Interviewer: An exposed loop arginine stands out at this site on the jacalin-type lectin domain-containing protein from Saponaria officinalis.

The target sequence is METTAQSTPRAQYIERYGPYGRQTKPTFDIILETTDRIKKVNLRTGSVVDGIGFDIIDQLGNNKTIWFGSNSGQQESVQIDTQAGEYITQISGLEGEFKGDNYERNVAQIWIHTNVSPVGYGPYGLARDCRDLKSFESPSGPIVGLFGASGNYLQSIGVSVRKDTA

The starting minibinder, 79 residues long, is MPPQYTEDDFRRVLDRIRRKFELDPDDGDDEVPVTFFFTDPDGEEVKFEATFDPLDDSDYDGVVREFVEQMREWERKQQ

Backbone model:
Amino acid sequence: METTAQSTPRAQYIERYGPYGRQTKPTFDIILETTDRIKKVNLRTGSVVDGIGFDIIDQLGNNKTIWFGSNSGQQESVQIDTQAGEYITQISGLEGEFKGDNYERNVAQIWIHTNVSPVGYGPYGLARDCRDLKSFESPSGPIVGLFGASGNYLQSIGVSVRKDTA
Amino acid sequence: MPPQYTEDDFRRVLDRIRRKFELDPDDGDDEVPVTFFFTDPDGEEVKFEATFDPLDDSDYDGVVREFVEQMREWERKQQ
Repeated sequence: METTAQSTPRAQYIERYGPYGRQTKPTFDIILETTDRIKKVNLRTGSVVDGIGFDIIDQLGNNKTIWFGSNSGQQESVQIDTQAGEYITQISGLEGEFKGDNYERNVAQIWIHTNVSPVGYGPYGLARDCRDLKSFESPSGPIVGLFGASGNYLQSIGVSVRKDTA
Repeated sequence: MPPQYTEDDFRRVLDRIRRKFELDPDDGDDEVPVTFFFTDPDGEEVKFEATFDPLDDSDYDGVVREFVEQMREWERKQQ
């Protein structure tokens, strides 16, 4: 009998945090394959976060790109040094009622935190022309998925985090 | 473990915000909320918060001082 794992493997869970922002049915919900890694976060920003996307690389080096939201606003990006073992651990930011979207709730600022940069990269989005701003912070852990709602702007975002049993 | 932010980190973030504001000025709000967030080594969530007027040259140093004071207060609670 072949064994390629520990004889008593630890149980793992995925916990979902959020979504932060507009509380509507998600329009996207992705779970990364165990061997996939996010190597780049792409953003379009202005007064708020207009869109967010991800460059994902598999263990064979194949790339795929996914995108949520519009391509208005200024382009920004966050490089994740997967070769050095960097991975995303938390998101944080602000969400609020954006004037440009008839005061509907949108993600207004976002920070991307990693094990290499726990203080994070950001902020992305100015949270300008927003009312009733509220902060959000996801609990720490390896982010293995993302969900939320998008349209002309990033309306909400949540994270799926892998946890071990205590 | 030492604090993750330095005064230079606060300044770099404010400089970046100012540059972005200059590239897309309009007649909207003059102030940008800025929140630095991290989870400390004990697992506690830490926030430093201010509002920043990128168009008011006199506001920059004041906002840096606000963040430094919040960082100093957090450091005192750790000791």

How do they meet?

Designer: That arginine, the target's Arg128, hydrogen bonds to the backbone of a binder loop. The binder's first helix lies against target Glu76 and Pro123, and its first strand runs past target Leu94, Trp111 and Glu137. All structures and outcomes here are computed, not measured.

Interviewer: The starting binder is our incumbent, the design to beat. What happens with asparagine in place of its loop residue Asp24 and tyrosine in place of Phe37 on the strand?

Designer: Predicted binding is far weaker. In the incumbent, Asp24's backbone bonds to target Arg128, and Phe37 rests against target Ser92, His113 and Glu137. The variant has no reliable placement, so contacts cannot show which mutation matters.

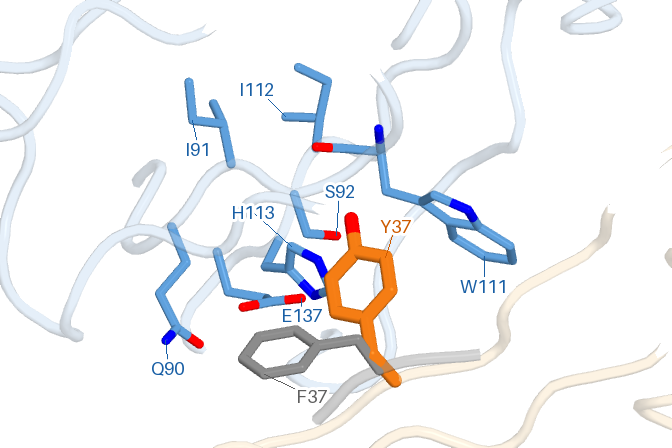
Tyrosine in place of Phe37 is overlaid on the incumbent's pose near Ser92, His113 and Glu137, with the old side chain gray, the new one orange and target residues blue. Each close-up shows one of several predicted models, with close polar atoms joined by dashes; the description keeps to bonds found in a majority of the models.

Interviewer: And alanine in place of Asp29 in the loop, with isoleucine in place of Pro33 on the strand?

Designer: That comes out far behind in the prediction, with no settled binding position. Asp29 normally hydrogen bonds to target Arg128 and Asp129, while Pro33 nestles against target Leu94, Ala127 and Leu133. Losing either the aspartate's side-chain bond or proline's rigidity could be responsible.

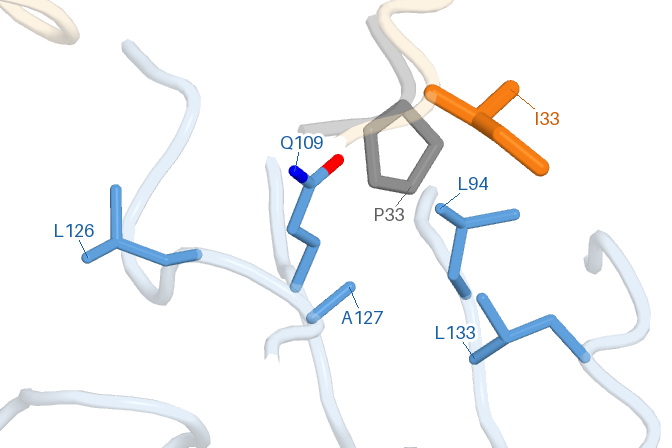
Isoleucine in place of Pro33 is overlaid on the incumbent's pose near target Leu94, Ala127 and Leu133.

Interviewer: What about two loop mutations, phenylalanine in place of Tyr5 and tryptophan in place of Gly28?

Designer: They are expected to reduce affinity sharply. Phenylalanine lacks the hydroxyl that bonds Tyr5 to the backbone of target Val119. Gly28 only grazes the target, but its loop may need glycine's flexibility. Without a dependable pose, both explanations are guesses.

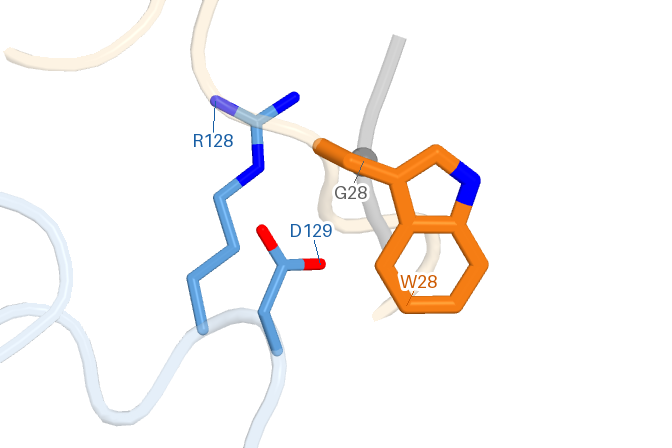
Tryptophan in place of Gly28 is overlaid on the incumbent's pose beside target Arg128 and Asp129.

Interviewer: How does glutamine in place of helix residue Phe21 fare, with glutamate in place of loop residue Asp26?

Designer: Predicted binding is weaker. Gln21 hydrogen bonds to target Arg128, where the aromatic ring previously lay. Glu26 loses its predecessor's backbone bond to that arginine, and binder Asp29 loses its bonds to target Asp129. The new bonds apparently fail to compensate.

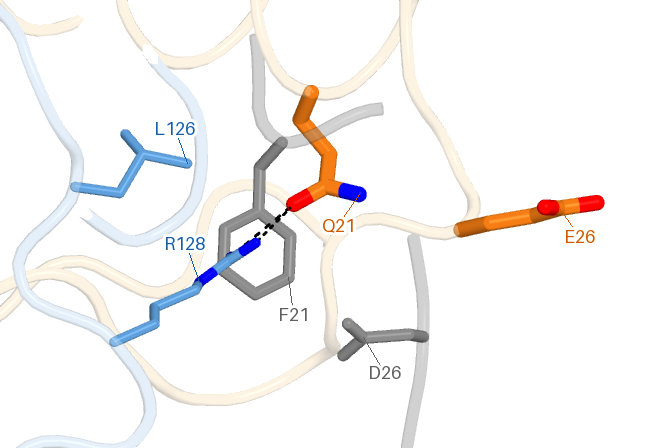
Glutamate in place of Asp26 and glutamine in place of Phe21 appear with target Leu126 and Arg128.

Interviewer: Within the helix, what about tyrosine in place of Arg16 and leucine in place of Phe21?

Designer: The pair is predicted to be harmful. Tyr16 still reaches target Glu76, but a neutral hydrogen bond replaces the salt bridge. Leu21 touches target Leu126 instead of Arg128. Either the lost charge pairing or the lost ring could explain the result.

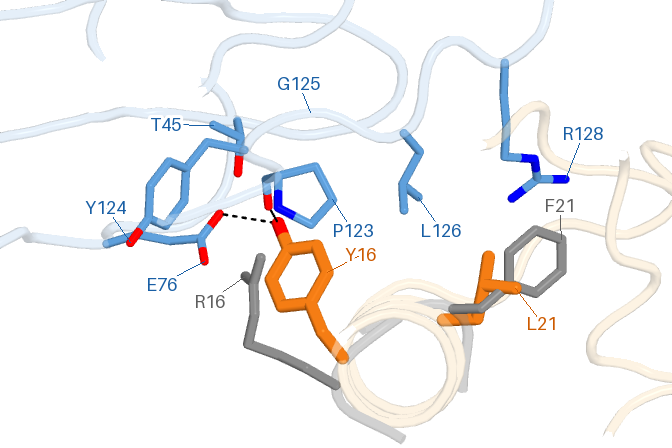
Tyrosine in place of Arg16 and leucine in place of Phe21 appear with target Glu76, Pro123, Leu126 and Arg128.

Interviewer: And glutamine in place of Phe21, now with tyrosine in place of Val32 on the strand?

Designer: This variant falls far behind in the prediction and cannot be placed reliably. Phe21 and Val32 normally cover target Arg128 and Leu126, respectively. Tyrosine may be too bulky at position 32, though its effect is not isolated.

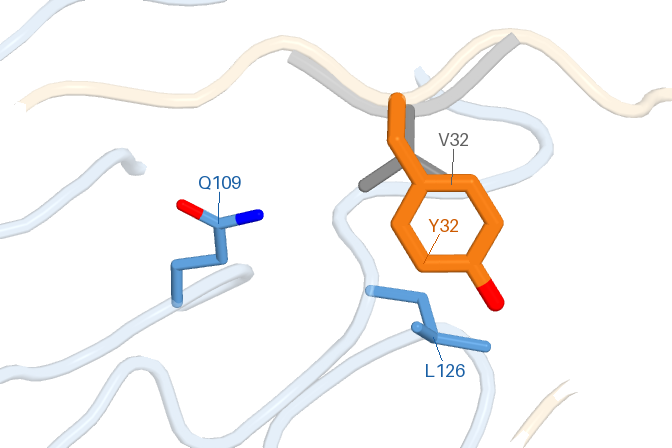
Tyrosine in place of Val32 is overlaid on the incumbent's pose near target Gln109 and Leu126.

Interviewer: What follows from arginine in place of helix residue Lys20, with tyrosine in place of Phe37?

Designer: Predicted binding is much weaker, and the pose is uncertain. Lys20 ordinarily bonds to target Thr45 and pairs with Glu76, and arginine preserves its charge. A second setback involving Tyr37 suggests the added hydroxyl fits poorly, although both variants carry another mutation.

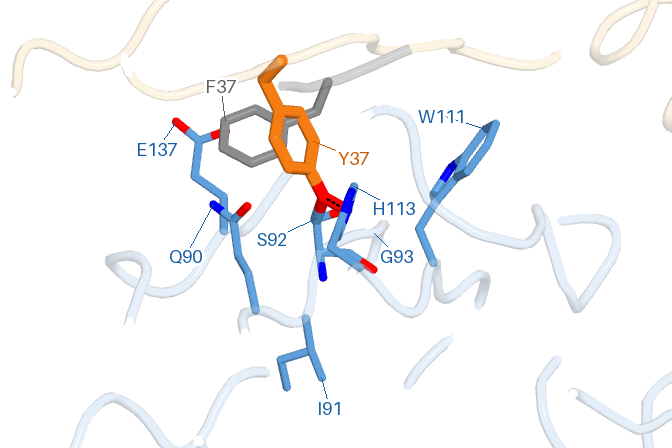
Tyrosine in place of Phe37 appears among target Ser92, His113 and Glu137.

Interviewer: How about alanine in place of Leu23 on the helix and valine in place of Thr35 on the strand?

Designer: They are expected to enhance affinity greatly, and this becomes the incumbent. Valine keeps threonine's backbone bond to target Trp111 and adds contact with target Leu94. Exchanging a hydroxyl for a methyl plausibly suits that nonpolar neighbour. Position 23 only brushes target Gln74 either way, but alanine favors helices and may contribute. Binder Lys20 also gains a backbone bond to Gln74.

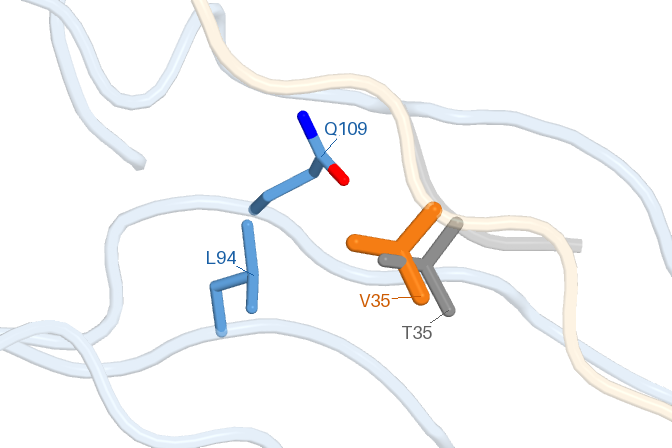
Valine in place of Thr35 appears beside target Leu94 and Gln109.

Interviewer: From there, what about asparagine in place of Asp26 and methionine in place of Val35?

Designer: The variant comes out ahead in the prediction, so both carry forward. Asp26 sits near the target's similarly charged Asp129. Asparagine turns that likely repulsion into a hydrogen bond while keeping bonds to target Ser47 and Arg128. The longer Met35 trades target Leu94 for Gly93 and Ser135. Either mutation could supply the gain.

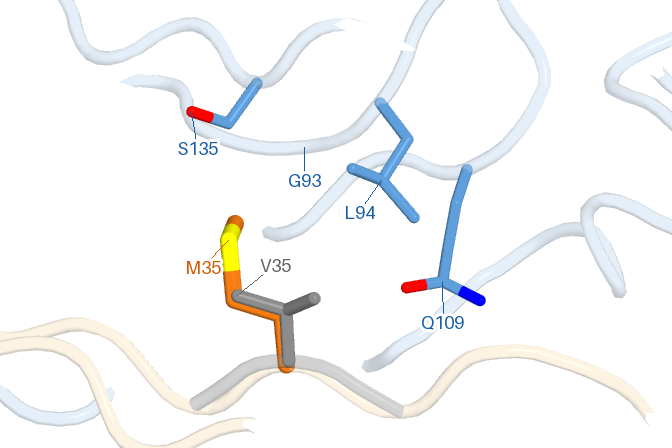
Methionine in place of Val35 appears with target Gly93, Leu94 and Ser135.

Interviewer: And valine in place of Met35, leucine in place of Phe37, and leucine in place of Phe67 on the second helix?

Designer: Predicted binding is stronger, making this the incumbent. Val35 regains target Leu94 but loses the backbone bond to Trp111. Leu37 leaves target Ser92 and His113 for Phe136, still touching Glu137. Binder Thr39 gains bonds to that glutamate, perhaps because the smaller leucine lets the strand settle differently. Position 67 makes no lasting target contact, and the three effects cannot be separated.

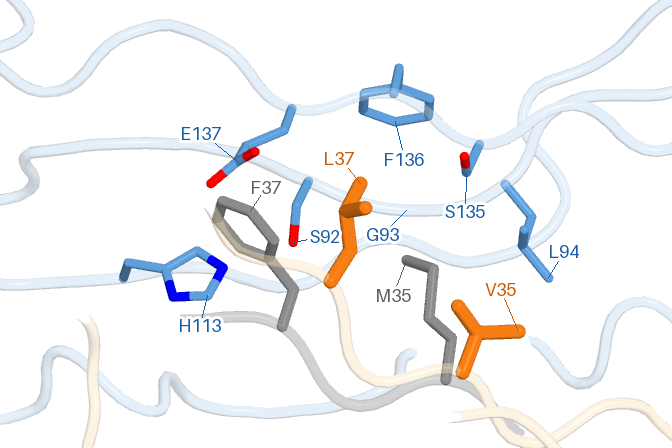
Leucine in place of Phe37 and valine in place of Met35 appear with target Leu94, Phe136 and Glu137.

Interviewer: What does leucine in place of helix residue Val13 do, alongside glutamine in place of Asp24?

Designer: Together they are predicted to be very harmful. In this incumbent, Asp24 forms a salt bridge with target Arg128. Neutral glutamine gives that up, though it keeps a bond to target Ser47. Leu13 retains target Pro123 but loses Trp111, so a larger side chain need not mean more contact.

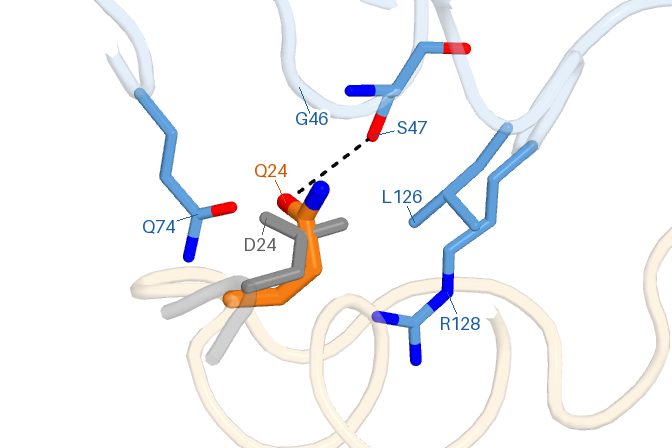
Glutamine in place of Asp24 appears near target Ser47, Leu126 and Arg128.

Interviewer: What about leucine in place of Asp29 with isoleucine in place of Pro33?

Designer: Expected affinity drops steeply. The binder adopts a different pose, with Leu29 against the target's Glu15 and Tyr17, and Ile33 by the target's Ile14 and Arg16. Their former contacts around target Arg128 and Leu94 are gone, suggesting that one or both original residues help position the binder.

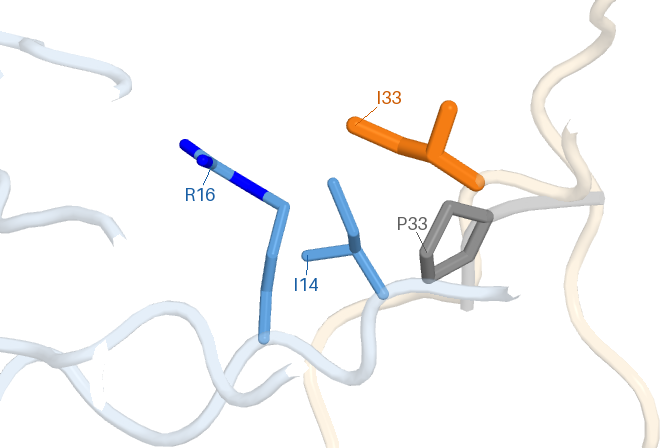
Isoleucine in place of Pro33 appears near target Ile14 and Arg16, with the old binder overlaid on the new pose.

Interviewer: And valine in place of Ile17 on the helix, with tyrosine in place of Asp24?

Designer: That comes out behind in the prediction. The shorter valine scarcely reaches target Pro123, which isoleucine rests against. Tyr24 touches target Gly46 and makes a backbone bond to Arg128, but cannot form aspartate's salt bridge. Both losses may count.

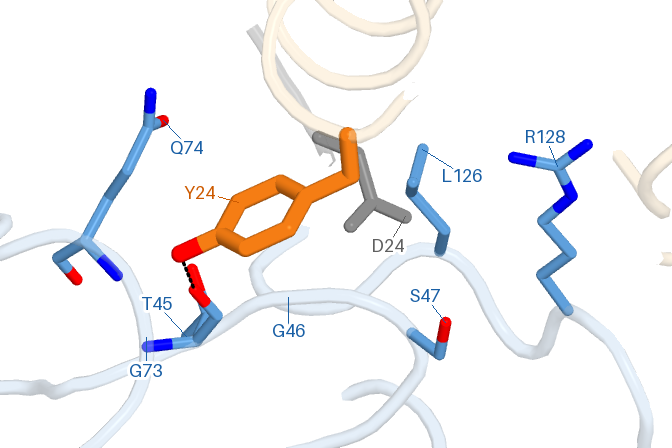
Tyrosine in place of Asp24 appears near target Gly46, Ser47 and Arg128.

Interviewer: How does the loop take tyrosine in place of Gly28 and phenylalanine in place of Asp29?

Designer: Predicted binding is far weaker. The incumbent's Gly28 and Asp29 both bond to target Arg128 through their backbones. Tyr28 merely skims it, and Phe29 lies against it and target Leu126 without those bonds. Aromatic bulk seems a poor substitute for this loop's hydrogen bonding.

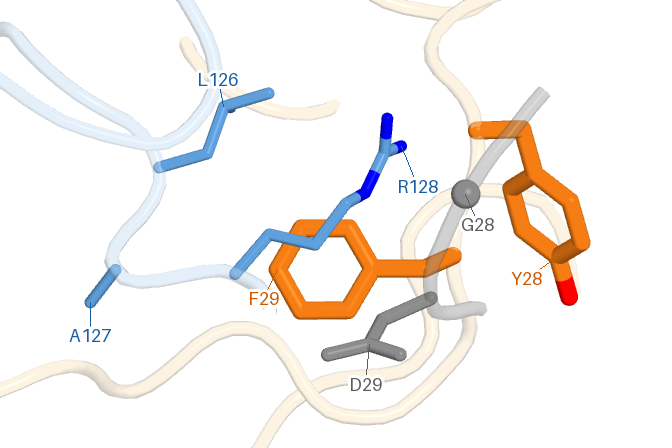
Phenylalanine in place of Asp29 and tyrosine in place of Gly28 appear near target Leu126 and Arg128, with the old binder overlaid on the new pose.

Interviewer: What about tyrosine in place of Phe21 and phenylalanine in place of Leu37?

Designer: They are expected to reduce affinity. Tyr21 keeps target Arg128 but loses Leu126, and Phe37 exchanges target Phe136 for Ser92. Binder Asp24 also loses its bond to target Ser47. Added polarity at position 21 or added bulk at 37 may disturb the fit.

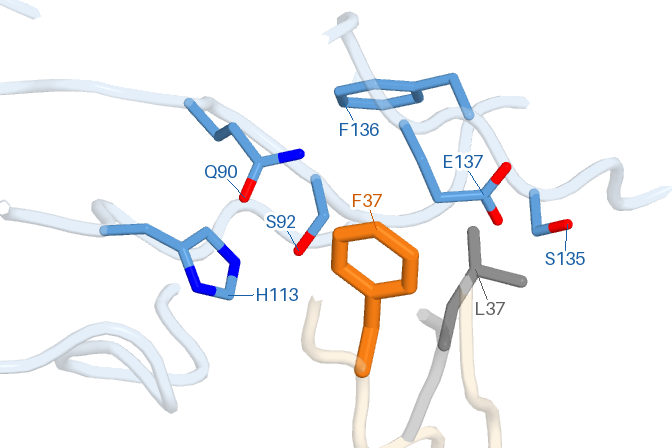
Phenylalanine in place of Leu37 appears with target Ser92, Phe136 and Glu137.

Interviewer: And asparagine in place of Phe38 on the first strand, with histidine in place of Glu45 on the second?

Designer: This pair is predicted to be harmful. His45 removes a like-charge encounter with target Glu137, and binder Lys47 gains a salt bridge there, so those contacts do not explain it. Phe38 hardly meets the target but may support the binder's fold. In the variant, binder Leu37 loses target Phe136, and binder Pro3 loses target Pro118 and Val119.

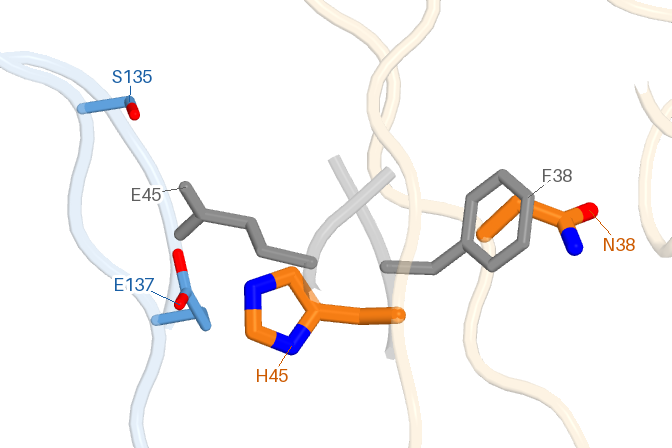
Histidine in place of Glu45 and asparagine in place of Phe38 appear with target Ser135 and Glu137.

Interviewer: What about serine in place of Arg16, isoleucine in place of Pro33, and leucine in place of Val68 on the second helix?

Designer: The prediction puts it far behind, with no trustworthy pose. Serine cannot reproduce Arg16's salt bridge to target Glu76, and isoleucine may upset Pro33's fit against target Leu94 and Ala127. Val68 has no regular target contact. No single mutation can be blamed.

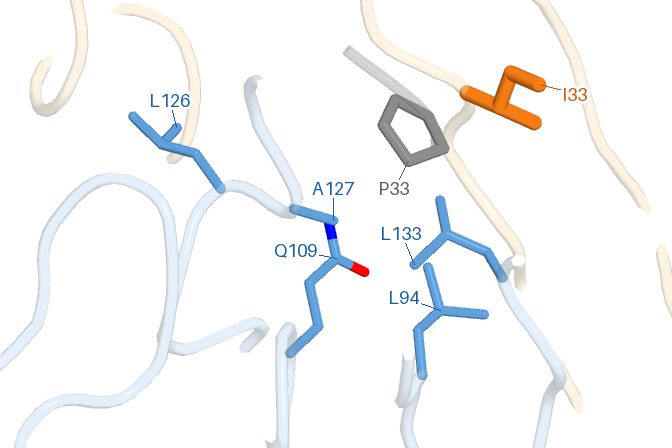
Isoleucine in place of Pro33 is overlaid on the incumbent's pose near target Leu94, Gln109 and Ala127.

Interviewer: Which design is best overall?

Designer: The one carrying Ala23, Asn26, Val35, Leu37 and Leu67. Its predicted binding is far stronger than the starting design's, and its interface is modelled with confidence.

Its sequence is MPPQYTEDDFRRVLDRIRRKFEADPNDGDDEVPVVFLFTDPDGEEVKFEATFDPLDDSDYDGVVRELVEQMREWERKQQ

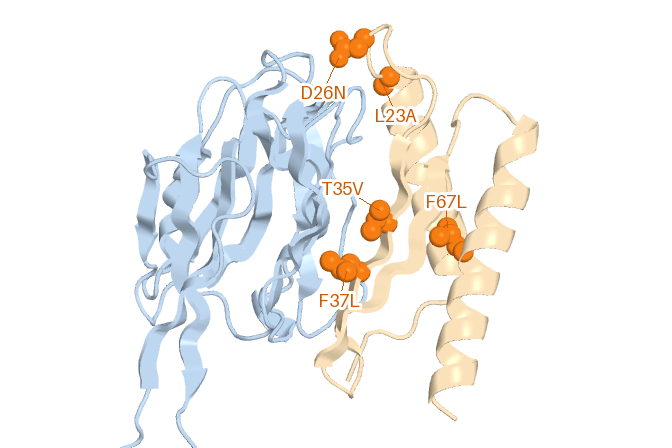
The whole final complex shows the target in pale blue and the binder in pale orange, with side chains that differ from the start as orange spheres.

Interviewer: So what does this target want from a binder?

Designer: The predictions favor surrounding target Arg128 with a nonpolar ring at binder position 21, a negative charge at 24, and backbone hydrogen bonds from Asn26, Gly28 and Asp29. On the helix, they favor positive Arg16 and Lys20 facing target Glu76, with Val13 and Ile17 against target Pro123. On the strand, they favor compact nonpolar residues: Val32 by target Leu126, Pro33 and Val35 by target Leu94, and Leu37 by target Phe136. Binder Phe36 covers target Trp111, and Thr39 bonds to target Glu137.

They disfavor variants that neutralize binder Arg16 or Asp24, put bulky residues at 28, 29 or 32, or place isoleucine at 33 or tyrosine at 37. Because every variant combines mutations, each of these preferences remains an inference.